Q: The target is a copper chaperone from Acetobacteraceae.

Target sequence: MIRFHIPNMTCGGCAKGVAATIRDADPQAEAQVDLEKREVTVERASLDAVALAEHLLRDGWHAERLGG

Starting minibinder: SEEELRRAYEEMERELRSPRARERFRRFYEEMSREVEREVRRVEARGGEEAEREIEEIYASAYNAMRRIFRELIREELQ

Modelled complex:
Amino acid sequence: MIRFHIPNMTCGGCAKGVAATIRDADPQAEAQVDLEKREVTVERASLDAVALAEHLLRDGWHAERLGG
Amino acid sequence: SEEELRRAYEEMERELRSPRARERFRRFYEEMSREVEREVRRVEARGGEEAEREIEEIYASAYNAMRRIFRELIREELQ
Repeated sequence: MIRFHIPNMTCGGCAKGVAATIRDADPQAEAQVDLEKREVTVERASLDAVALAEHLLRDGWHAERLGG
Repeated sequence: SEEELRRAYEEMERELRSPRARERFRRFYEEMSREVEREVRRVEARGGEEAEREIEEIYASAYNAMRRIFRELIREELQ
């Protein structure tokens, strides 16, 4: 399980955009968003956290890895 | 701004060929626009030195989301 804080995920539309980025990068992964905390949890990822973060950043999402 | 976001929506919507894709994009935009309005009003009510920057960030993120969803819909049309 990989977690990110995304400060610019400011609304439900943004959450859908983040999910779309993850789905495109890692089709088997499942994204769960906590909009109040602006966090996304990615389960069943085939990509590692560095790669997922790179995809999020390339699409304009300011992802910061959580949980060490 | 709200005007800039609406203009971008209109330009993107015209580029979609499929009535289904246009309808999905319209529904996405309408719901997101309402969410953006609520967030902007919340920030305005709170006020403070950073309110203007926060509002700009809300709109920038909304544009980014719209662009990402648009790209997904365009890709689906090409299949």

A: All structures and binding outcomes here are computed, and none has been checked by experiment.

Q: The first trial is M32A/R68F. What happens?

A: Binder Met32, in helix 2, rests on target Gly13. Binder Arg68, in helix 3, lies against target Gly17 and Ala20 and forms salt bridges with Asp24 and Asp59. Predicted affinity decreases sharply. No reliable bound arrangement emerges, and either mutation could be responsible.

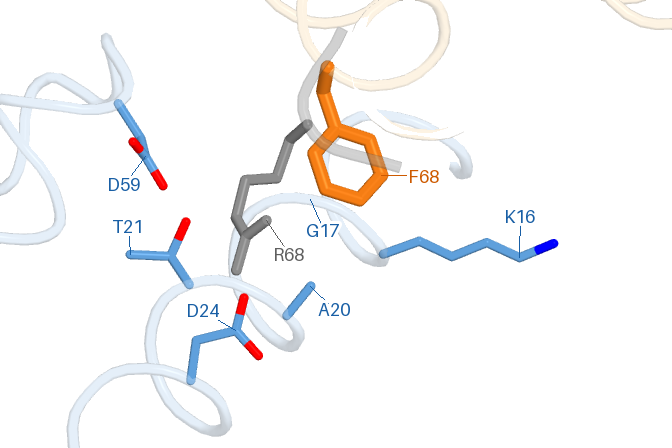
R68F is shown near target Gly17, Ala20, Asp24 and Asp59, with the old side chain gray, the new one orange and target residues blue. Dashes in these pictures mark polar contacts in a single prediction; the description keeps to bonds found in a majority of the models.

Q: What about E35R/R75F?

A: Binder Glu35, in helix 2, hydrogen-bonds to the backbone of target Gly12 and Gly13, while binder Arg75, in helix 3, pairs with target Asp24. The combination is computed to be very unfavorable, with no dependable placement. Arginine cannot accept hydrogen bonds as glutamate does, which may contribute.

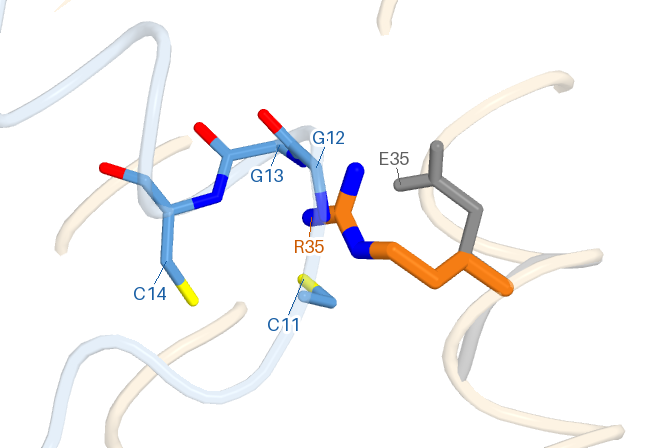
E35R is overlaid on the parent's pose beside target Cys11 through Cys14.

Q: And E57F?

A: Binder Glu57, in helix 3, only grazes target Pro7 and Asn8. Predicted affinity increases, and this becomes the parent. Phe57 lies against target loop residues Pro7, Asn8 and Thr10, and binder Ser61 and Asn64 gain packing too. The benefit could, however, come simply from removing the glutamate.

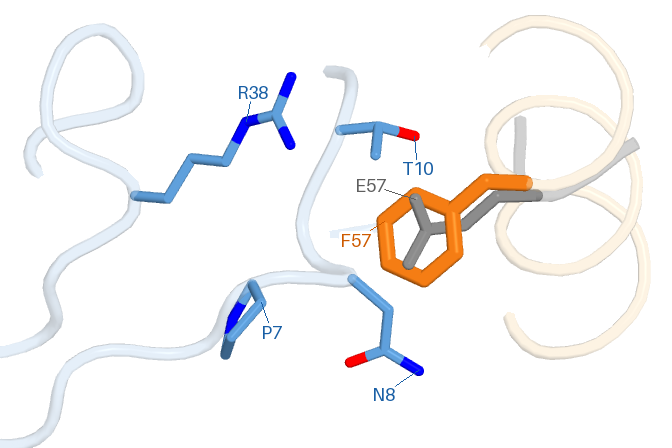
E57F appears with target Pro7, Asn8, Thr10 and Arg38.

Q: How does R68Y/I69M fare?

A: Besides its salt bridges, binder Arg68 hydrogen-bonds to target Thr21 and the Ala20 backbone. Binder Ile69 skims target Lys16 and Gly17. The pair is predicted to impair binding severely. No credible complex emerges; a ring may fit poorly at 68, though neither mutation is isolated.

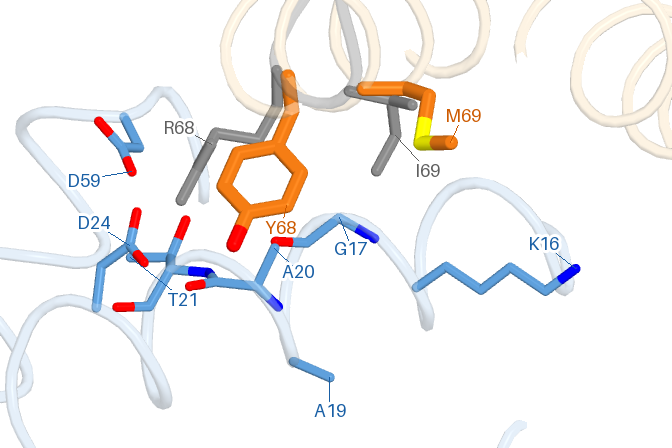
R68Y/I69M is overlaid on the parent's pose near target Lys16, Gly17, Ala20 and Asp24.

Q: What comes of E35S/E72F?

A: Binder Glu35 holds the backbone of target Gly12 and Gly13, and binder Glu72, in helix 3, forms a salt bridge with target Arg23. Replacing both is computed to be strongly unfavorable, and the binder's position becomes unclear. Serine may be too short to reach that backbone, and phenylalanine has no charge to offer Arg23.

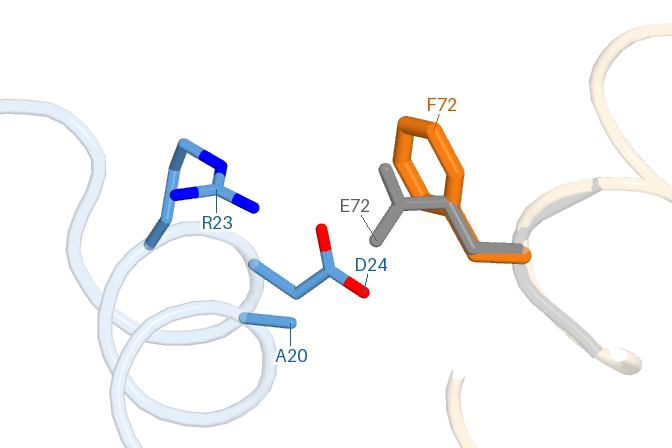
E72F is superimposed on the parent's pose near target Ala20, Arg23 and Asp24.

Q: What does A65S/R68H do?

A: Binder Ala65, in helix 3, sits against target Cys14, and binder Arg68 has the same partners as before. Predicted affinity decreases greatly, leaving the placement uncertain. This is another ring at 68, although a polar serine in a close contact could also be costly.

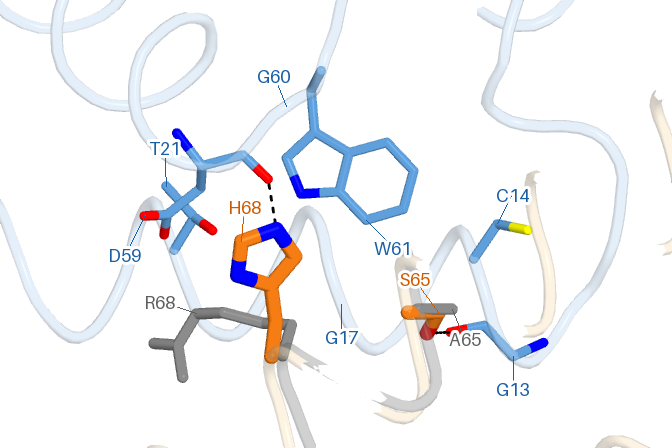
A65S/R68H is shown with target Cys14, Gly17, Asp59 and Trp61.

Q: What is the effect of E31D?

A: Binder Glu31, in helix 2, forms a salt bridge with target Lys16. Predicted affinity is essentially unchanged, so the parent stays. The shorter Asp31 makes no lasting contact with the target, suggesting that this bridge contributes little.

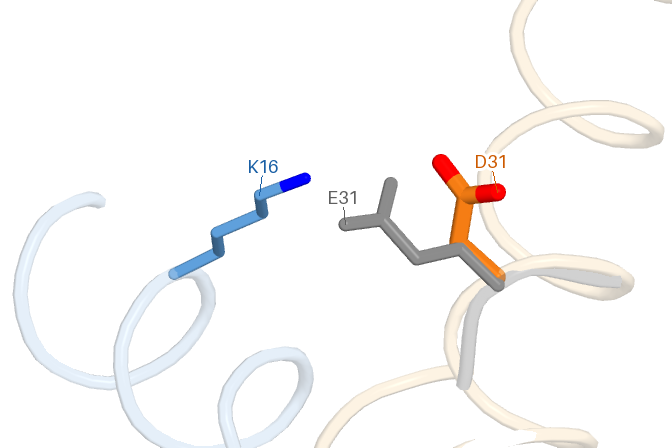
E31D is shown beside target Lys16.

Q: And R75Q?

A: In the current parent, binder Arg75 only brushes target Asp24. The mutation is predicted to improve binding and is carried forward with E57F. Gln75 is just as marginal a neighbor of Asp24, while binder Ile69 settles against target Lys16. The contacts at 75 itself do not explain the gain.

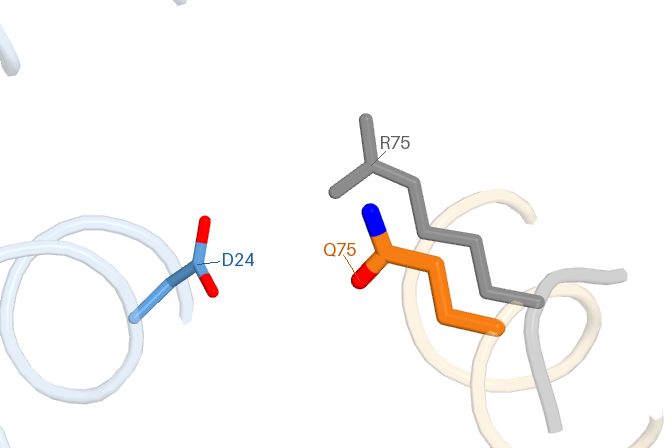
R75Q appears next to target Asp24.

Q: How does E39L/R68V turn out?

A: Binder Glu39, in helix 2, scarcely reaches target Thr10, whereas binder Arg68 still has its hydrogen bonds and its bridges to target Asp24 and Asp59. The pair is computed to be favorable, and both mutations join the parent.

Leu39 rests on target Cys11, and Val68 nestles against target Gly17, Asp59 and Trp61. Binder Ala65 gains contact with target Trp61, and binder Ile69 with target Gly17. Closer nonpolar packing plausibly outweighs the lost polar bonds, since charged groups pay a price for leaving water. Neither mutation can be credited alone.

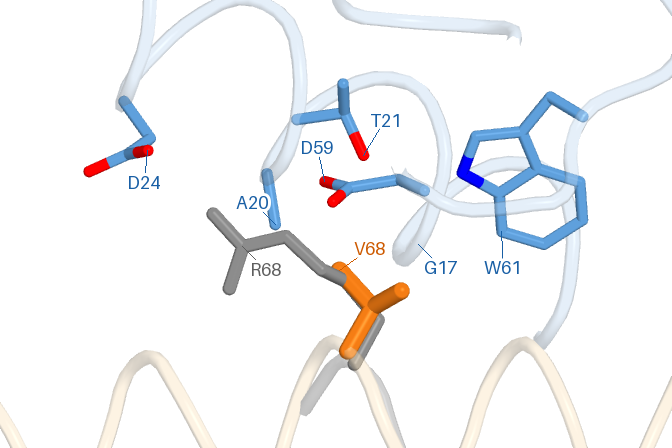
R68V is shown among target Gly17, Ala20, Asp24, Asp59 and Trp61.

Q: What happens with F57S?

A: Binder Phe57 covers target Pro7, Asn8 and Thr10. Predicted affinity holds about level, and the parent keeps phenylalanine. Ser57 has no persistent partner; binder Ser61 and Ala65 lose some packing while Glu35 and Val68 gain some. Because serine does about as well, the earlier gain may owe more to losing glutamate than to adding a ring.

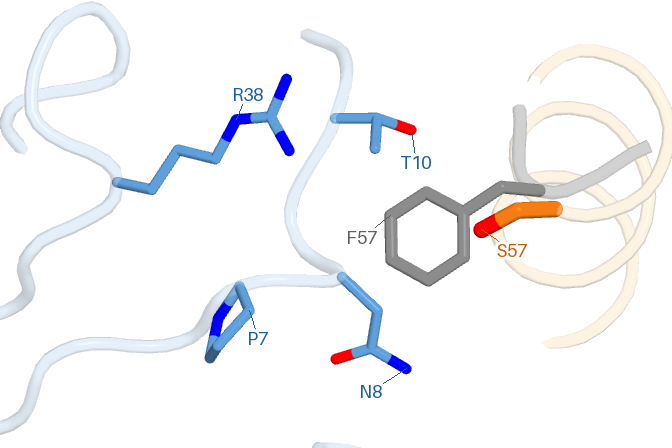
F57S appears with target Pro7, Asn8, Thr10 and Arg38.

Q: What about F28W/A62Y?

A: Binder Phe28, in helix 2, leans on target Gly13 and Lys16, and binder Ala62, in helix 3, just reaches target Cys14. Predicted affinity decreases steeply. Trp28 retains only Gly13, while Tyr62 presses on target Cys11 and Cys14. Binder Met32 loses its contact with target Gly13, and binder Asn64 with target Trp61. The added bulk at either site may wedge the surfaces apart.

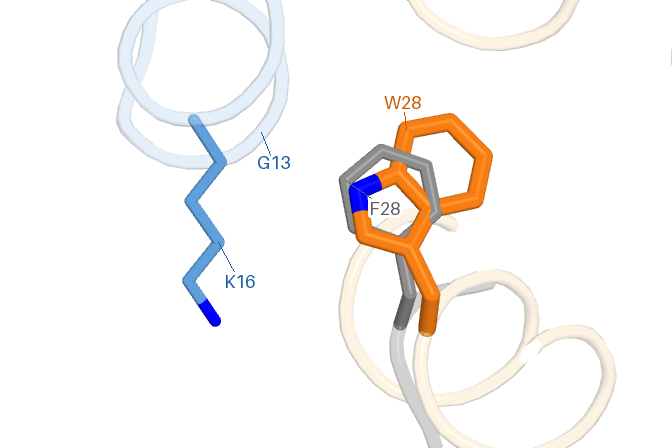
F28W is shown beside target Gly13 and Lys16.

Q: How does E31D behave on the present parent?

A: Binder Glu31 still pairs with target Lys16. The mutation is again computed to be neutral and is not kept. Asp31 only grazes the lysine, and binder Glu35 adds contact with target Cys11. The salt bridge looks dispensable in both backgrounds.

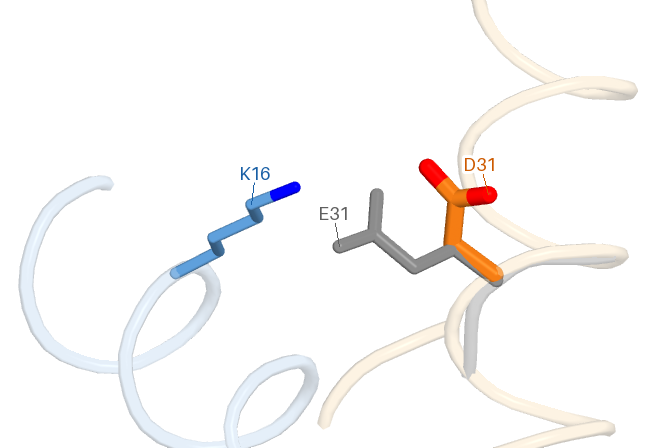
E31D appears near target Lys16.

Q: And M32I?

A: Binder Met32 lies on target Gly13. Predicted binding hardly moves, so methionine stays. Ile32 reaches both Gly13 and Cys11 of the target, and binder Glu35 also meets Cys11. However, binder Leu39 comes off Cys11 and binder Ala65 off target Trp61, so the gains and losses may cancel.

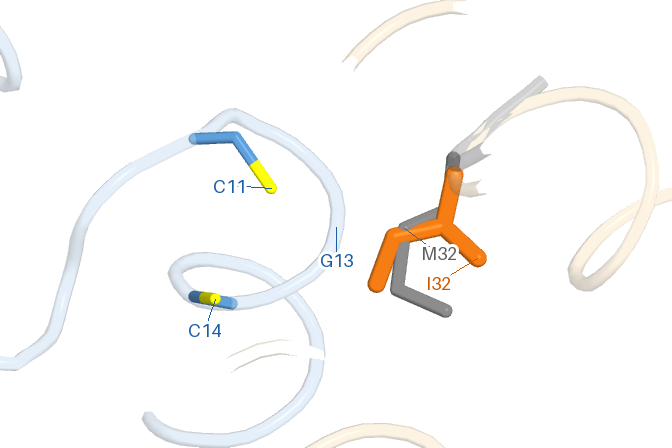
M32I is shown with target Cys11, Gly13 and Cys14.

Q: What does Q75M do?

A: Binder Gln75 has only a glancing contact with target Asp24. Predicted affinity is about the same, and the parent is retained. Met75 has no regular partner on the target, which suggests that the earlier gain here needs no bond specific to glutamine.

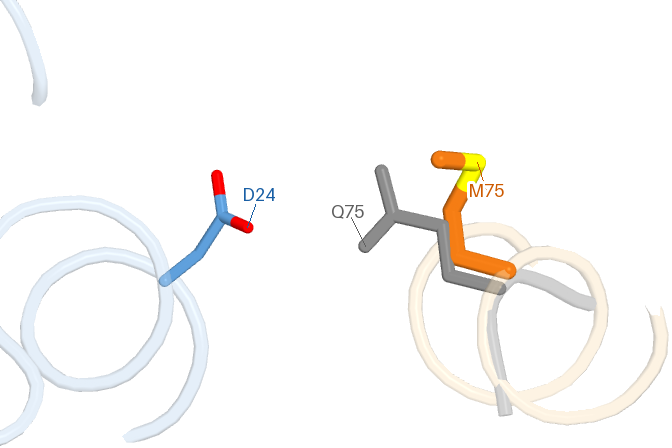
Q75M appears beside target Asp24.

Q: How does S61V/E72Y fare?

A: Binder Ser61, in helix 3, hydrogen-bonds to the backbone of target Asn8 and fits against Asn8 and Thr10. Binder Glu72 pairs with target Arg23. The combination is predicted to impair binding greatly, with no trustworthy arrangement of the complex. Valine lacks the hydroxyl and tyrosine the charge, and either loss could matter.

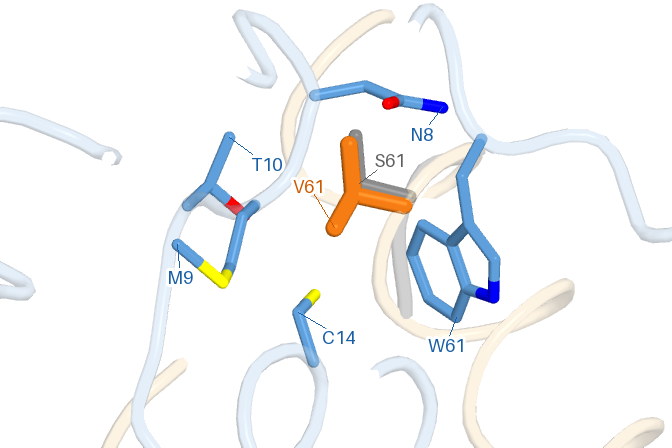
S61V is laid over the parent's pose near target Asn8, Met9, Thr10 and Trp61.

Q: What comes of I58N?

A: Binder Ile58, in helix 3, lightly touches target Thr10. The mutation is computed to make little difference and is not adopted. Asn58 remains equally peripheral, which probably explains the tolerance. Target Cys11 gains contact with binder Glu35 and loses it with binder Leu39.

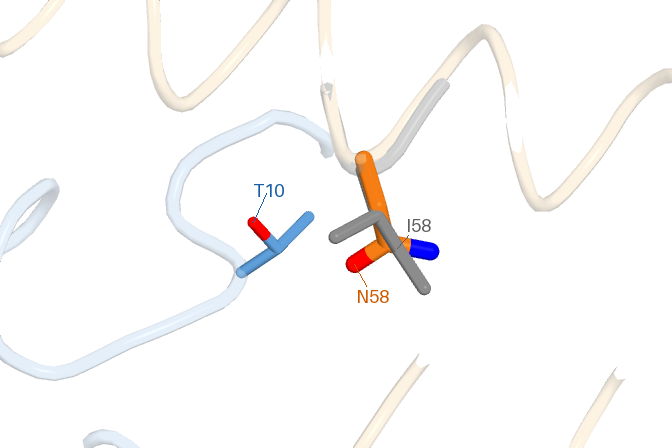
I58N is shown next to target Thr10.

Q: Which design is best overall?

A: It carries E39L/E57F/R68V/R75Q, and its predicted binding is far better than that of the starting design, with a confidently modelled interface.

Final sequence: SEEELRRAYEEMERELRSPRARERFRRFYEEMSREVERLVRRVEARGGEEAEREIEFIYASAYNAMRVIFRELIQEELQ

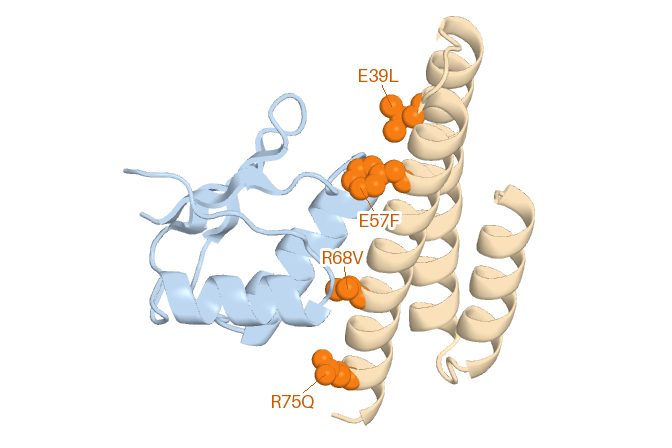
The final complex is shown with the target pale blue, the binder pale orange and the side chains changed from the start as orange spheres.

Q: What does this target want from a binder?

A: The predictions favor two helices fitted closely around the target's glycine-rich stretch from Cys11 to Gly17 and the nearby Trp61. Nonpolar binder residues form this core: Phe28, Met32 or isoleucine, and Leu39 on helix 2, with small Ala65, compact Val68 and Ile69 on helix 3.

Around them, the favored designs keep side chains that hydrogen-bond to the target's backbone: binder Glu35 to Gly12 and Gly13, Ser61 to Asn8, and Asn64 to Asp59, joined there by Arg67 in the final design. Binder Arg71 supplies a positive charge for target Asp24 and Asp59, and binder Glu72 a negative one for target Arg23. Uncharged residues do better than the original charged ones at binder positions 57 and 75, while 31 and 58 tolerate the changes tried.

The predictions disfavor designs with rings at 68 or 72, extra bulk at 28 and 62, or replacements for Glu35 or Ser61. Each of those warnings comes from paired mutations, so the share of any single position remains uncertain.